# Reading a nanobody interface with a biotin carboxyl carrier protein

The target was the biotin carboxyl carrier protein subunit of acetyl-CoA carboxylase from a Bacteroidales bacterium, possibly a single domain of it. The binder was a nanobody of 113 residues. Nothing was tested at the bench, so all structures and effects on binding described here are computed predictions.

Target sequence: MEDQFNVNDQEQFVDFVIDNDVYRTTLNKTYKKRKPYEPHNPKKITSFMPGTIQEVFVAPGQEVTATTVLCILEAMKMKNLIFPPYNGVIKAINVTSGQMVPKNFVLIELE

Starting nanobody: DVQLQASGGGSVQAGGSLRLSCVASQNISNILVQGWYRQVPGSQRERVALIQSGSIQYAGSVEGRFTISRDNAKNSIYLQMNNLKPEDSAVYYCRAIDTNDYWGQGTQVTVSS

Modelled complex:
């Protein structure tokens, strides 16, 4: 499964995201207060293909950023680094080293 | 290609201290994960200490006794090992991870009673 949208800090209007997360407003006559776009990202980080978890590098309660390696998913003899889709705090680790996982398995949950 | 050279092992009596060093052949400031692992013959390598994005983790058996650190100017990673116990005897390996997985050659630590 592919990750959720990683659209944040995108300005403007007209588009972006494939859905209607784009705000369409007319400011011609009346300014209306609008809230910043807040993406509805899943807090569940899933495997994008079947494979074996080589190693988990984070623990519950740990603060993570977009460059934090959560774990390594080994598939087709390739090591795939798994990163969080946004900054956050680790809520749960659902895998251990050596575990085989199917596609779309919930590996790690963010708070 | 990054090459890691581990050193600083040796023999020491229980209660003693050692400092392991791991020097990288190239600048390691872009490496995402760095750590120290150890292996006793016949067993799998086990994680001892890990640094990532300013976060540090230790194995429970070494917490409070070992300290991992990094000196980017010297392309080096260190493991200060205090209050050593016989069960800490192992070959210690440093590791660095980006898109590639790099391991040092290991350095033997032997702690006698």

Numbering runs sequentially along each chain and follows no antibody convention.

The starting design used its framework and all three complementarity-determining regions (CDRs) to cover a patch of strands and loops. The target's Phe57 lay against the binder's Val33, Arg47, Leu50 and Ile97. Nearby, binder Leu32 rested on target Val69 and Phe83, and Val33 also touched Val69.

Polar contacts bordered this hydrophobic patch. Target Glu55 took a hydrogen bond from binder Tyr37 and formed salt bridges with Arg47 and Arg95, while target Lys79 paired with binder Asp101. The binder's Arg47, Gln52 and Gln57 hydrogen-bonded to the target backbone at Val56, Val69 and Phe57, respectively. Binder Ser55 and Gln57 also bonded to target Gln62.

Each variant was built on the running best, initially this design, and compared with it.

## 1. V33H

Next to the running best, the V33H variant was predicted to bind the target far worse. Val33, in CDR1, had nestled against the target's Phe57 and Val69. With histidine there, the nanobody could not be placed reliably on the target. An imidazole ring is larger and more polar than valine, so it plausibly fitted this hydrophobic spot poorly. Val33 was retained.

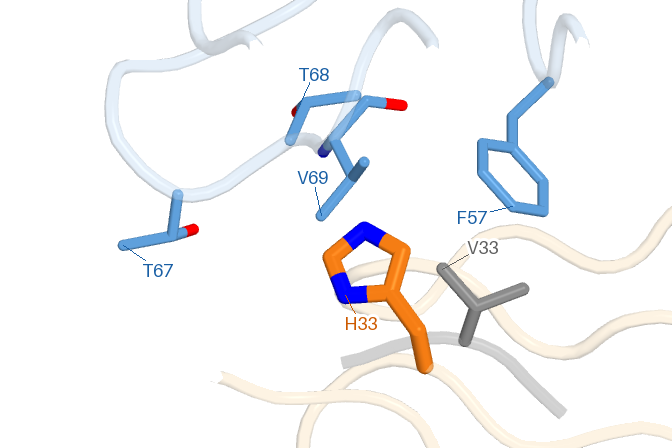
V33H is shown near target Phe57, Thr67, Thr68 and Val69, with the old side chain gray, the new one orange and target residues blue. Dashes in these pictures mark polar contacts in a single prediction; the description keeps to bonds found in a majority of the models.

## 2. I97L

The binder was altered by I97L, and its predicted grip on the target was thereby tightened. In CDR3, Ile97 had leaned on the target's Phe57. Leucine preserved that contact and also reached Ile72. The two side chains are isomers, but leucine branches one carbon farther from the backbone, which probably let it fill the nonpolar space better. This variant became the running best.

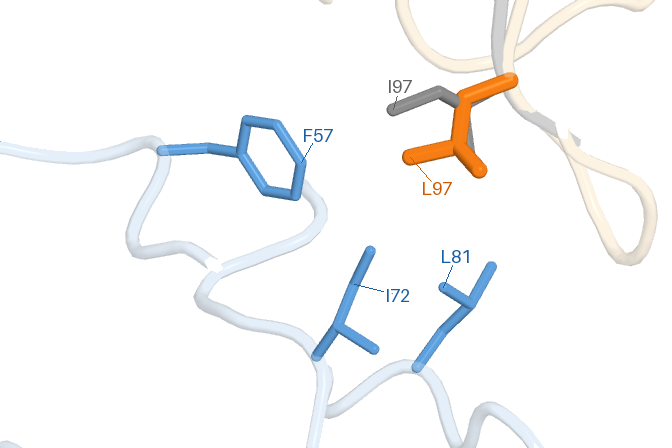
I97L is shown with target Phe57, Ile72 and Leu81.

## 3. S53T and D101W

Modeled together, S53T and D101W appeared to impair binding severely. At CDR2 position 53, serine had grazed the target's Thr67 and Thr68, and threonine grazed only Thr68. In CDR3, Asp101 gave up its salt bridge to target Lys79, and the tryptophan settled against Phe57 and Ile72.

The whole nanobody shifted, and binder Leu32 lost its packing against target Phe83, as did Gln52 against Val69. A bulky ring may have gained its contacts at the expense of the wider fit, although the two substitutions could not be judged separately. Neither was kept.

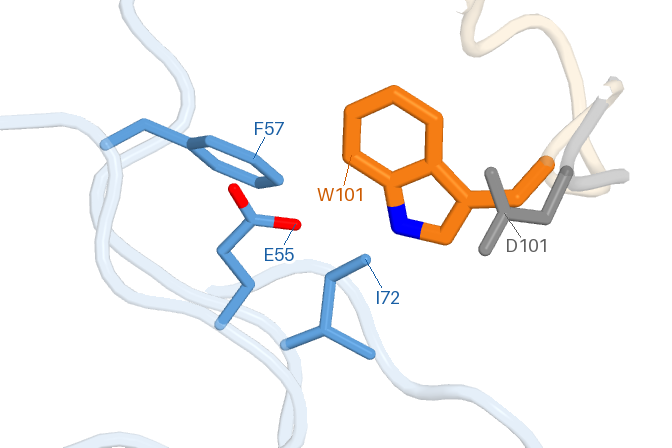
D101W is shown with target Glu55, Phe57 and Ile72, with the old binder superimposed on the new pose.

## 4. L97R and D98P

Computationally, the binder carrying L97R and D98P bound very unfavorably compared with the running best. Leu97 had sat against the target's Phe57 and Ile72, while its CDR3 neighbor Asp98 only brushed Leu81. The variant had no dependable binding geometry. Arginine would bring a charge into a hydrophobic contact, and proline could distort the loop backbone, so either or both might have been responsible. The pair was discarded.

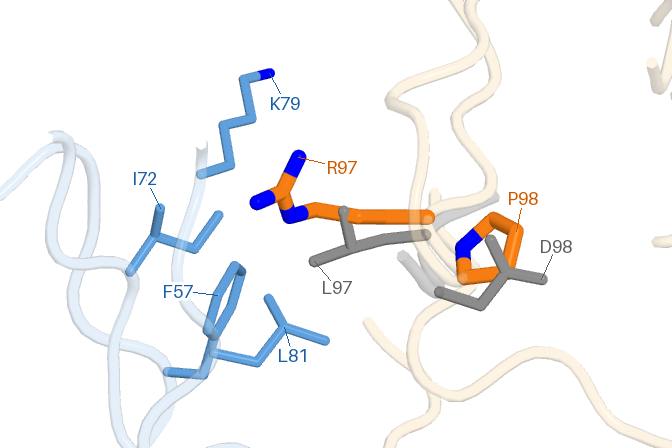
L97R and D98P are superimposed on the earlier design's pose, near target Phe57, Ile72, Lys79 and Leu81.

## 5. L32I and D101N

Set beside the running best, the variant with L32I and D101N was expected to bind much worse. In CDR1, Ile32 touched the same target residues as leucine had, Val69 and Phe83. Asn101 lost the salt bridge to target Lys79 and lay against Phe13 instead.

Binder Arg95 was no longer close to the like charge of Lys79, but any relief was evidently insufficient. Losing the ion pair was a plausible cause, though an effect of isoleucine's different shape could not be excluded. The running best stayed as it was.

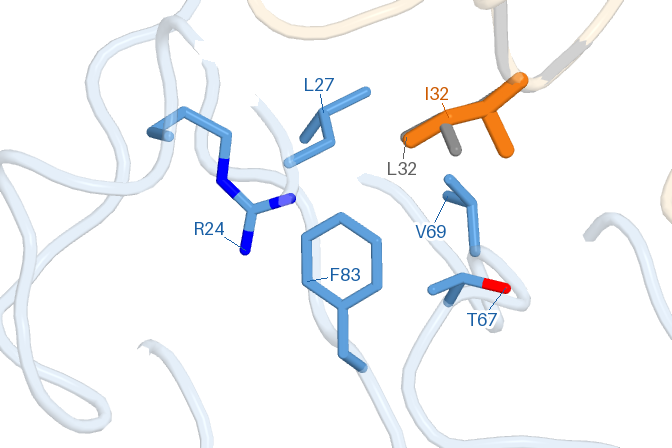
L32I is shown with target Arg24, Leu27, Thr67, Val69 and Phe83, with the old binder overlaid on the new pose.

## 6. S55D

The substitution S55D left the computed grip about as it was. In the running best, Ser55 of CDR2 only skimmed the target's Gln62. Aspartate made similarly light contact with Gln62 and Glu63. At such a peripheral position, water could probably accommodate the new charge, even near a glutamate. Serine was retained.

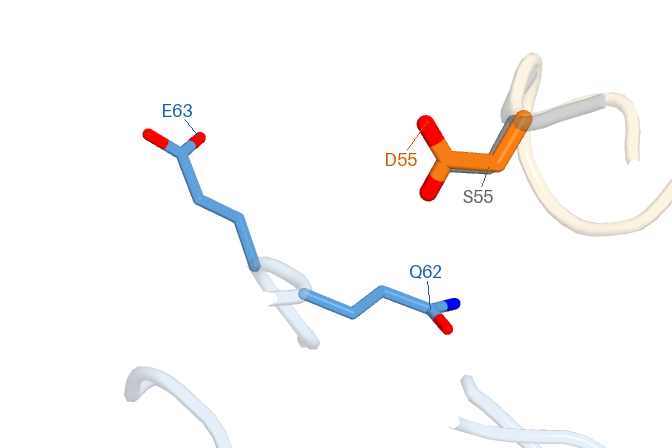
S55D is shown beside target Gln62 and Glu63.

## 7. T99R

In the model, T99R appeared to leave binding essentially unaffected. Thr99, in CDR3, had made only glancing contact with the target's Leu81, and arginine did the same. A long, charged side chain was presumably tolerated because it could remain in solvent, but it found no new partner. The substitution was not carried forward.

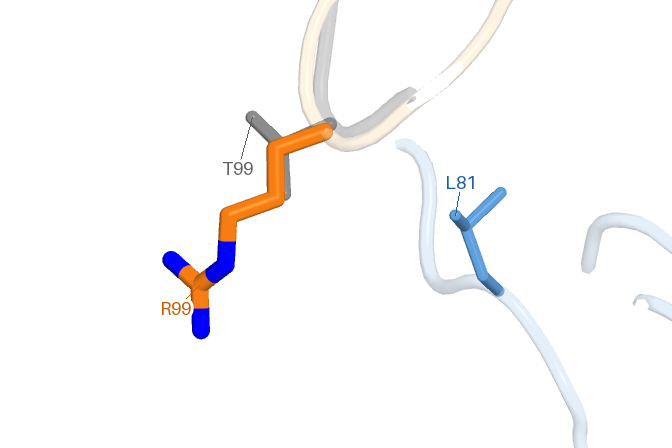
T99R is shown near target Leu81.

## 8. D101I

By prediction, the binder carrying D101I bound unfavorably compared with the running best. Isoleucine still lay against the target's Lys79, but could not form aspartate's salt bridge. The close approach of binder Arg95 to Lys79 also disappeared. With position 101 changed alone, the result suggested that the charge pair was worth more than nonpolar contact with the lysine. Asp101 stayed.

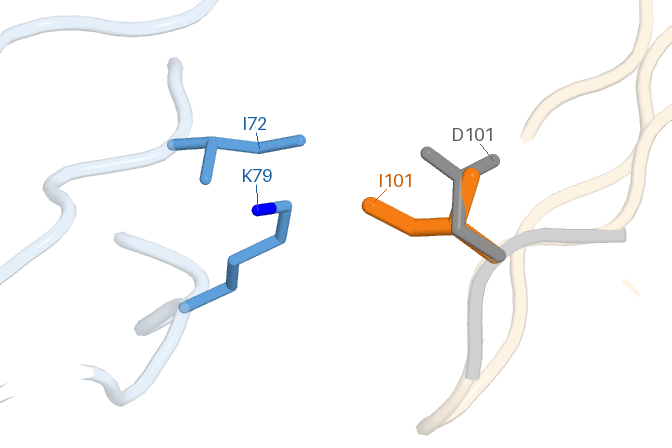
D101I is shown with target Ile72 and Lys79.

## 9. L32Y

Relative to the running best, the L32Y variant was predicted to bind better. Leu32 had covered the target's Val69 and Phe83. Tyrosine held both and extended to Thr67 and Leu81. Its broad ring probably suited this largely nonpolar surface by covering more of it without giving up existing contacts. L32Y joined I97L in the new running best.

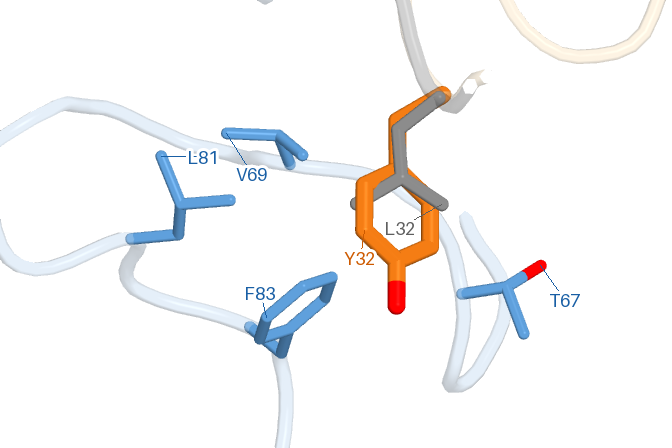
L32Y is shown with target Thr67, Val69, Leu81 and Phe83.

## 10. D101Q

With D101Q, the binder's modeled hold on the target loosened. Glutamine barely reached the target's Ile72 and Lys79, and the salt bridge was gone. Binder Arg95 gained packing against target Phe57 and no longer lay close to Lys79, yet this did not compensate. A neutral polar side chain thus fell short, as the hydrophobic one had, pointing to the negative charge as the useful feature. Aspartate was again kept.

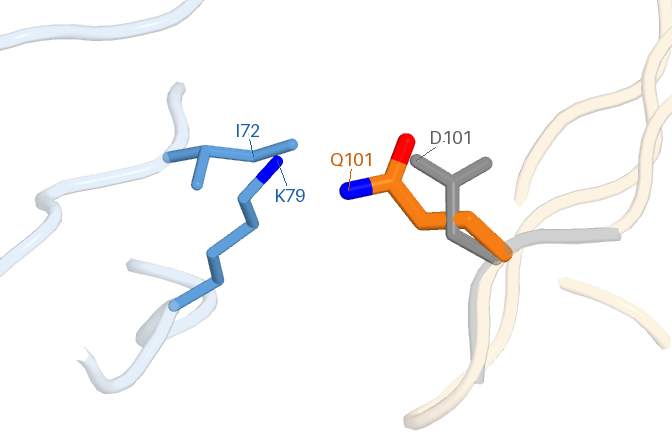
D101Q is shown near target Ile72 and Lys79.

## 11. S53D and Q57M

The combination of S53D and Q57M, both in CDR2, appeared in the model to make little difference to binding. Where Ser53 had hardly touched the target, aspartate hydrogen-bonded to Thr65, Thr67 and Thr68. Methionine at binder position 57 rested on target Phe57 and Val58, but lacked glutamine's hydrogen bond to the Phe57 backbone. A gain at one position may have offset a loss at the other, or both may have mattered little. The pair was not adopted.

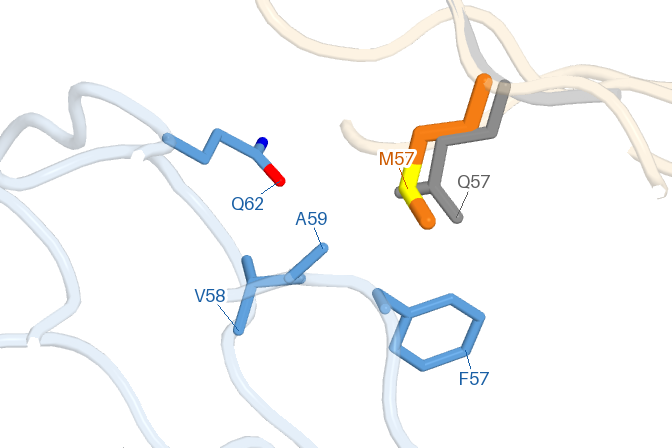
Q57M is shown with target Phe57, Val58, Ala59 and Gln62.

## 12. V33K

Computationally, the V33K binder compared very unfavorably with the running best. Valine's contacts with the target's Phe57 and Val69 gave way to a complex whose arrangement was uncertain. Lysine, like histidine, is larger and more polar than valine. Together the two results suggested a need for a compact hydrophobic residue, without separating size from polarity. Val33 remained.

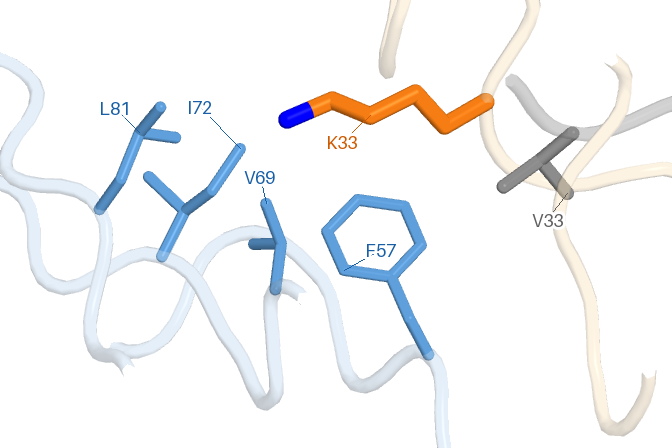
V33K is shown among target Phe57, Val69, Ile72 and Leu81.

## 13. I31M and S53D

Against the running best, the variant with I31M and S53D was expected to bind better. Neither isoleucine nor methionine at CDR1 position 31 made lasting contact with the target. Asp53 replaced serine's faint contact with hydrogen bonds to target Thr67 and Thr68, and also packed against Thr68. Binder Val33 lost its contact with Val69.

A carboxylate is a good acceptor for threonine hydroxyls, which offered a reasonable explanation. However, S53D was never tried alone, and Met31 might have acted indirectly through the shape of CDR1. Both substitutions entered the running best.

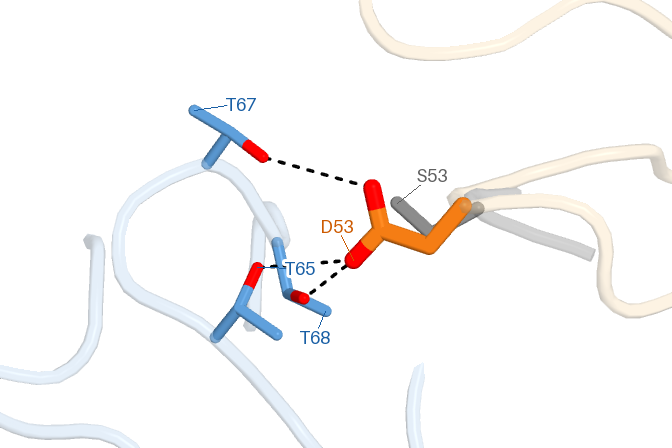
S53D is shown with target Thr65, Thr67 and Thr68.

## 14. Q52N

Shortening a CDR2 side chain through Q52N kept the predicted grip roughly unchanged. Asparagine preserved the hydrogen bond to the backbone of target Val69 but lost glutamine's packing against Thr68 and Val69. Nearby contacts were reshuffled: binder Val33 exchanged target Phe57 for Val69, and Asp53 packed against Thr67 as Tyr32 left it. The surviving hydrogen bond and these trades may explain the even result. Gln52 was kept.

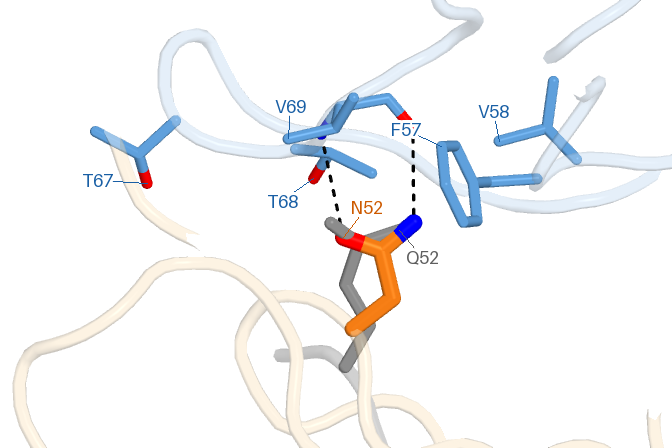
Q52N is shown with target Phe57, Val58, Thr67, Thr68 and Val69.

## 15. R95E

When R95E was modeled, it appeared to damage binding greatly. Arg95, at the base of CDR3, had formed a salt bridge with the target's Glu55 while lying near the positive Lys79. Glutamate might have complemented that lysine, but it would also face Glu55 with a like charge and no bridge. No convincing placement of the nanobody emerged, and the substitution was rejected.

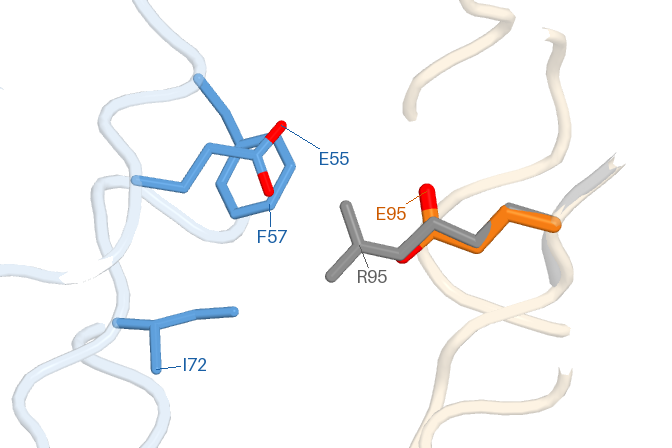
R95E is overlaid on the earlier design's pose, near target Glu55, Phe57 and Ile72.

## 16. R95I

In the computation, the binder carrying R95I bound far less favorably than the running best. Once more, its position on the target could not be established with confidence. Isoleucine would neither repel target Glu55 nor pair with it, so repulsion alone could not account for both results at this position. Loss of the arginine and its salt bridge was the likelier common cause. Arg95 was retained.

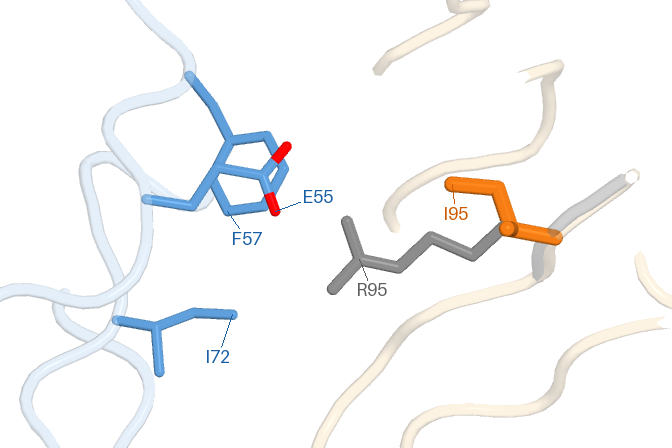
R95I is superimposed on the earlier design's pose, with target Glu55, Phe57 and Ile72.

## What this target asks of a binder

The best design overall was variant 13, carrying I31M, L32Y, S53D and I97L. It was predicted to bind far better than the starting nanobody, with a confidently modeled interface.

Final nanobody: DVQLQASGGGSVQAGGSLRLSCVASQNISNMYVQGWYRQVPGSQRERVALIQDGSIQYAGSVEGRFTISRDNAKNSIYLQMNNLKPEDSAVYYCRALDTNDYWGQGTQVTVSS

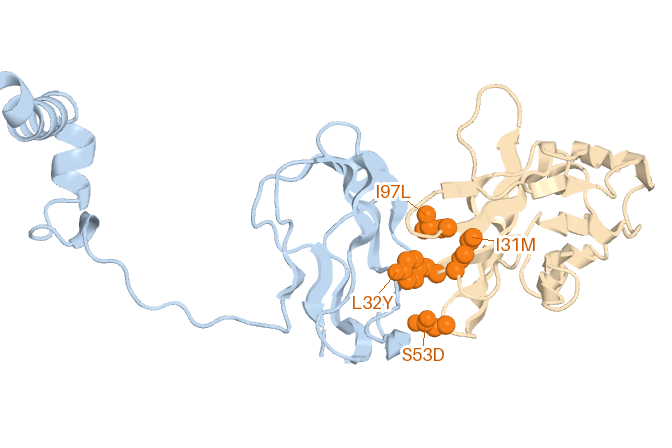
The final complex is shown with the target pale blue, the binder pale orange and the side chains that differ from the start as orange spheres.

The predictions favored well-fitted hydrophobic cover around the target's Phe57. This came from a compact valine at binder position 33, Leu50, and a leucine at 97 that in the final model touched Phe57 and Leu81. Position 32 had room for an aromatic ring spanning target Thr67, Val69, Leu81 and Phe83.

Around that core, they favored complementary charges: arginine at binder position 95 for target Glu55, and aspartate at 101 for Lys79. Framework Tyr37 and Arg47 also engaged Glu55, although neither was varied. In CDR2, either amide at 52 could bond to the target backbone, as did Gln57. Aspartate at 53 suited the threonine loop, though its benefit was seen only alongside Met31. Peripheral positions 55 and 99 accepted the charges tried without predicted gain.

The changes to avoid, by these predictions, were larger polar residues at position 33, the arginine and proline combination at 97 and 98, and removal of either salt-bridging side chain at 95 or 101, even in exchange for new packing.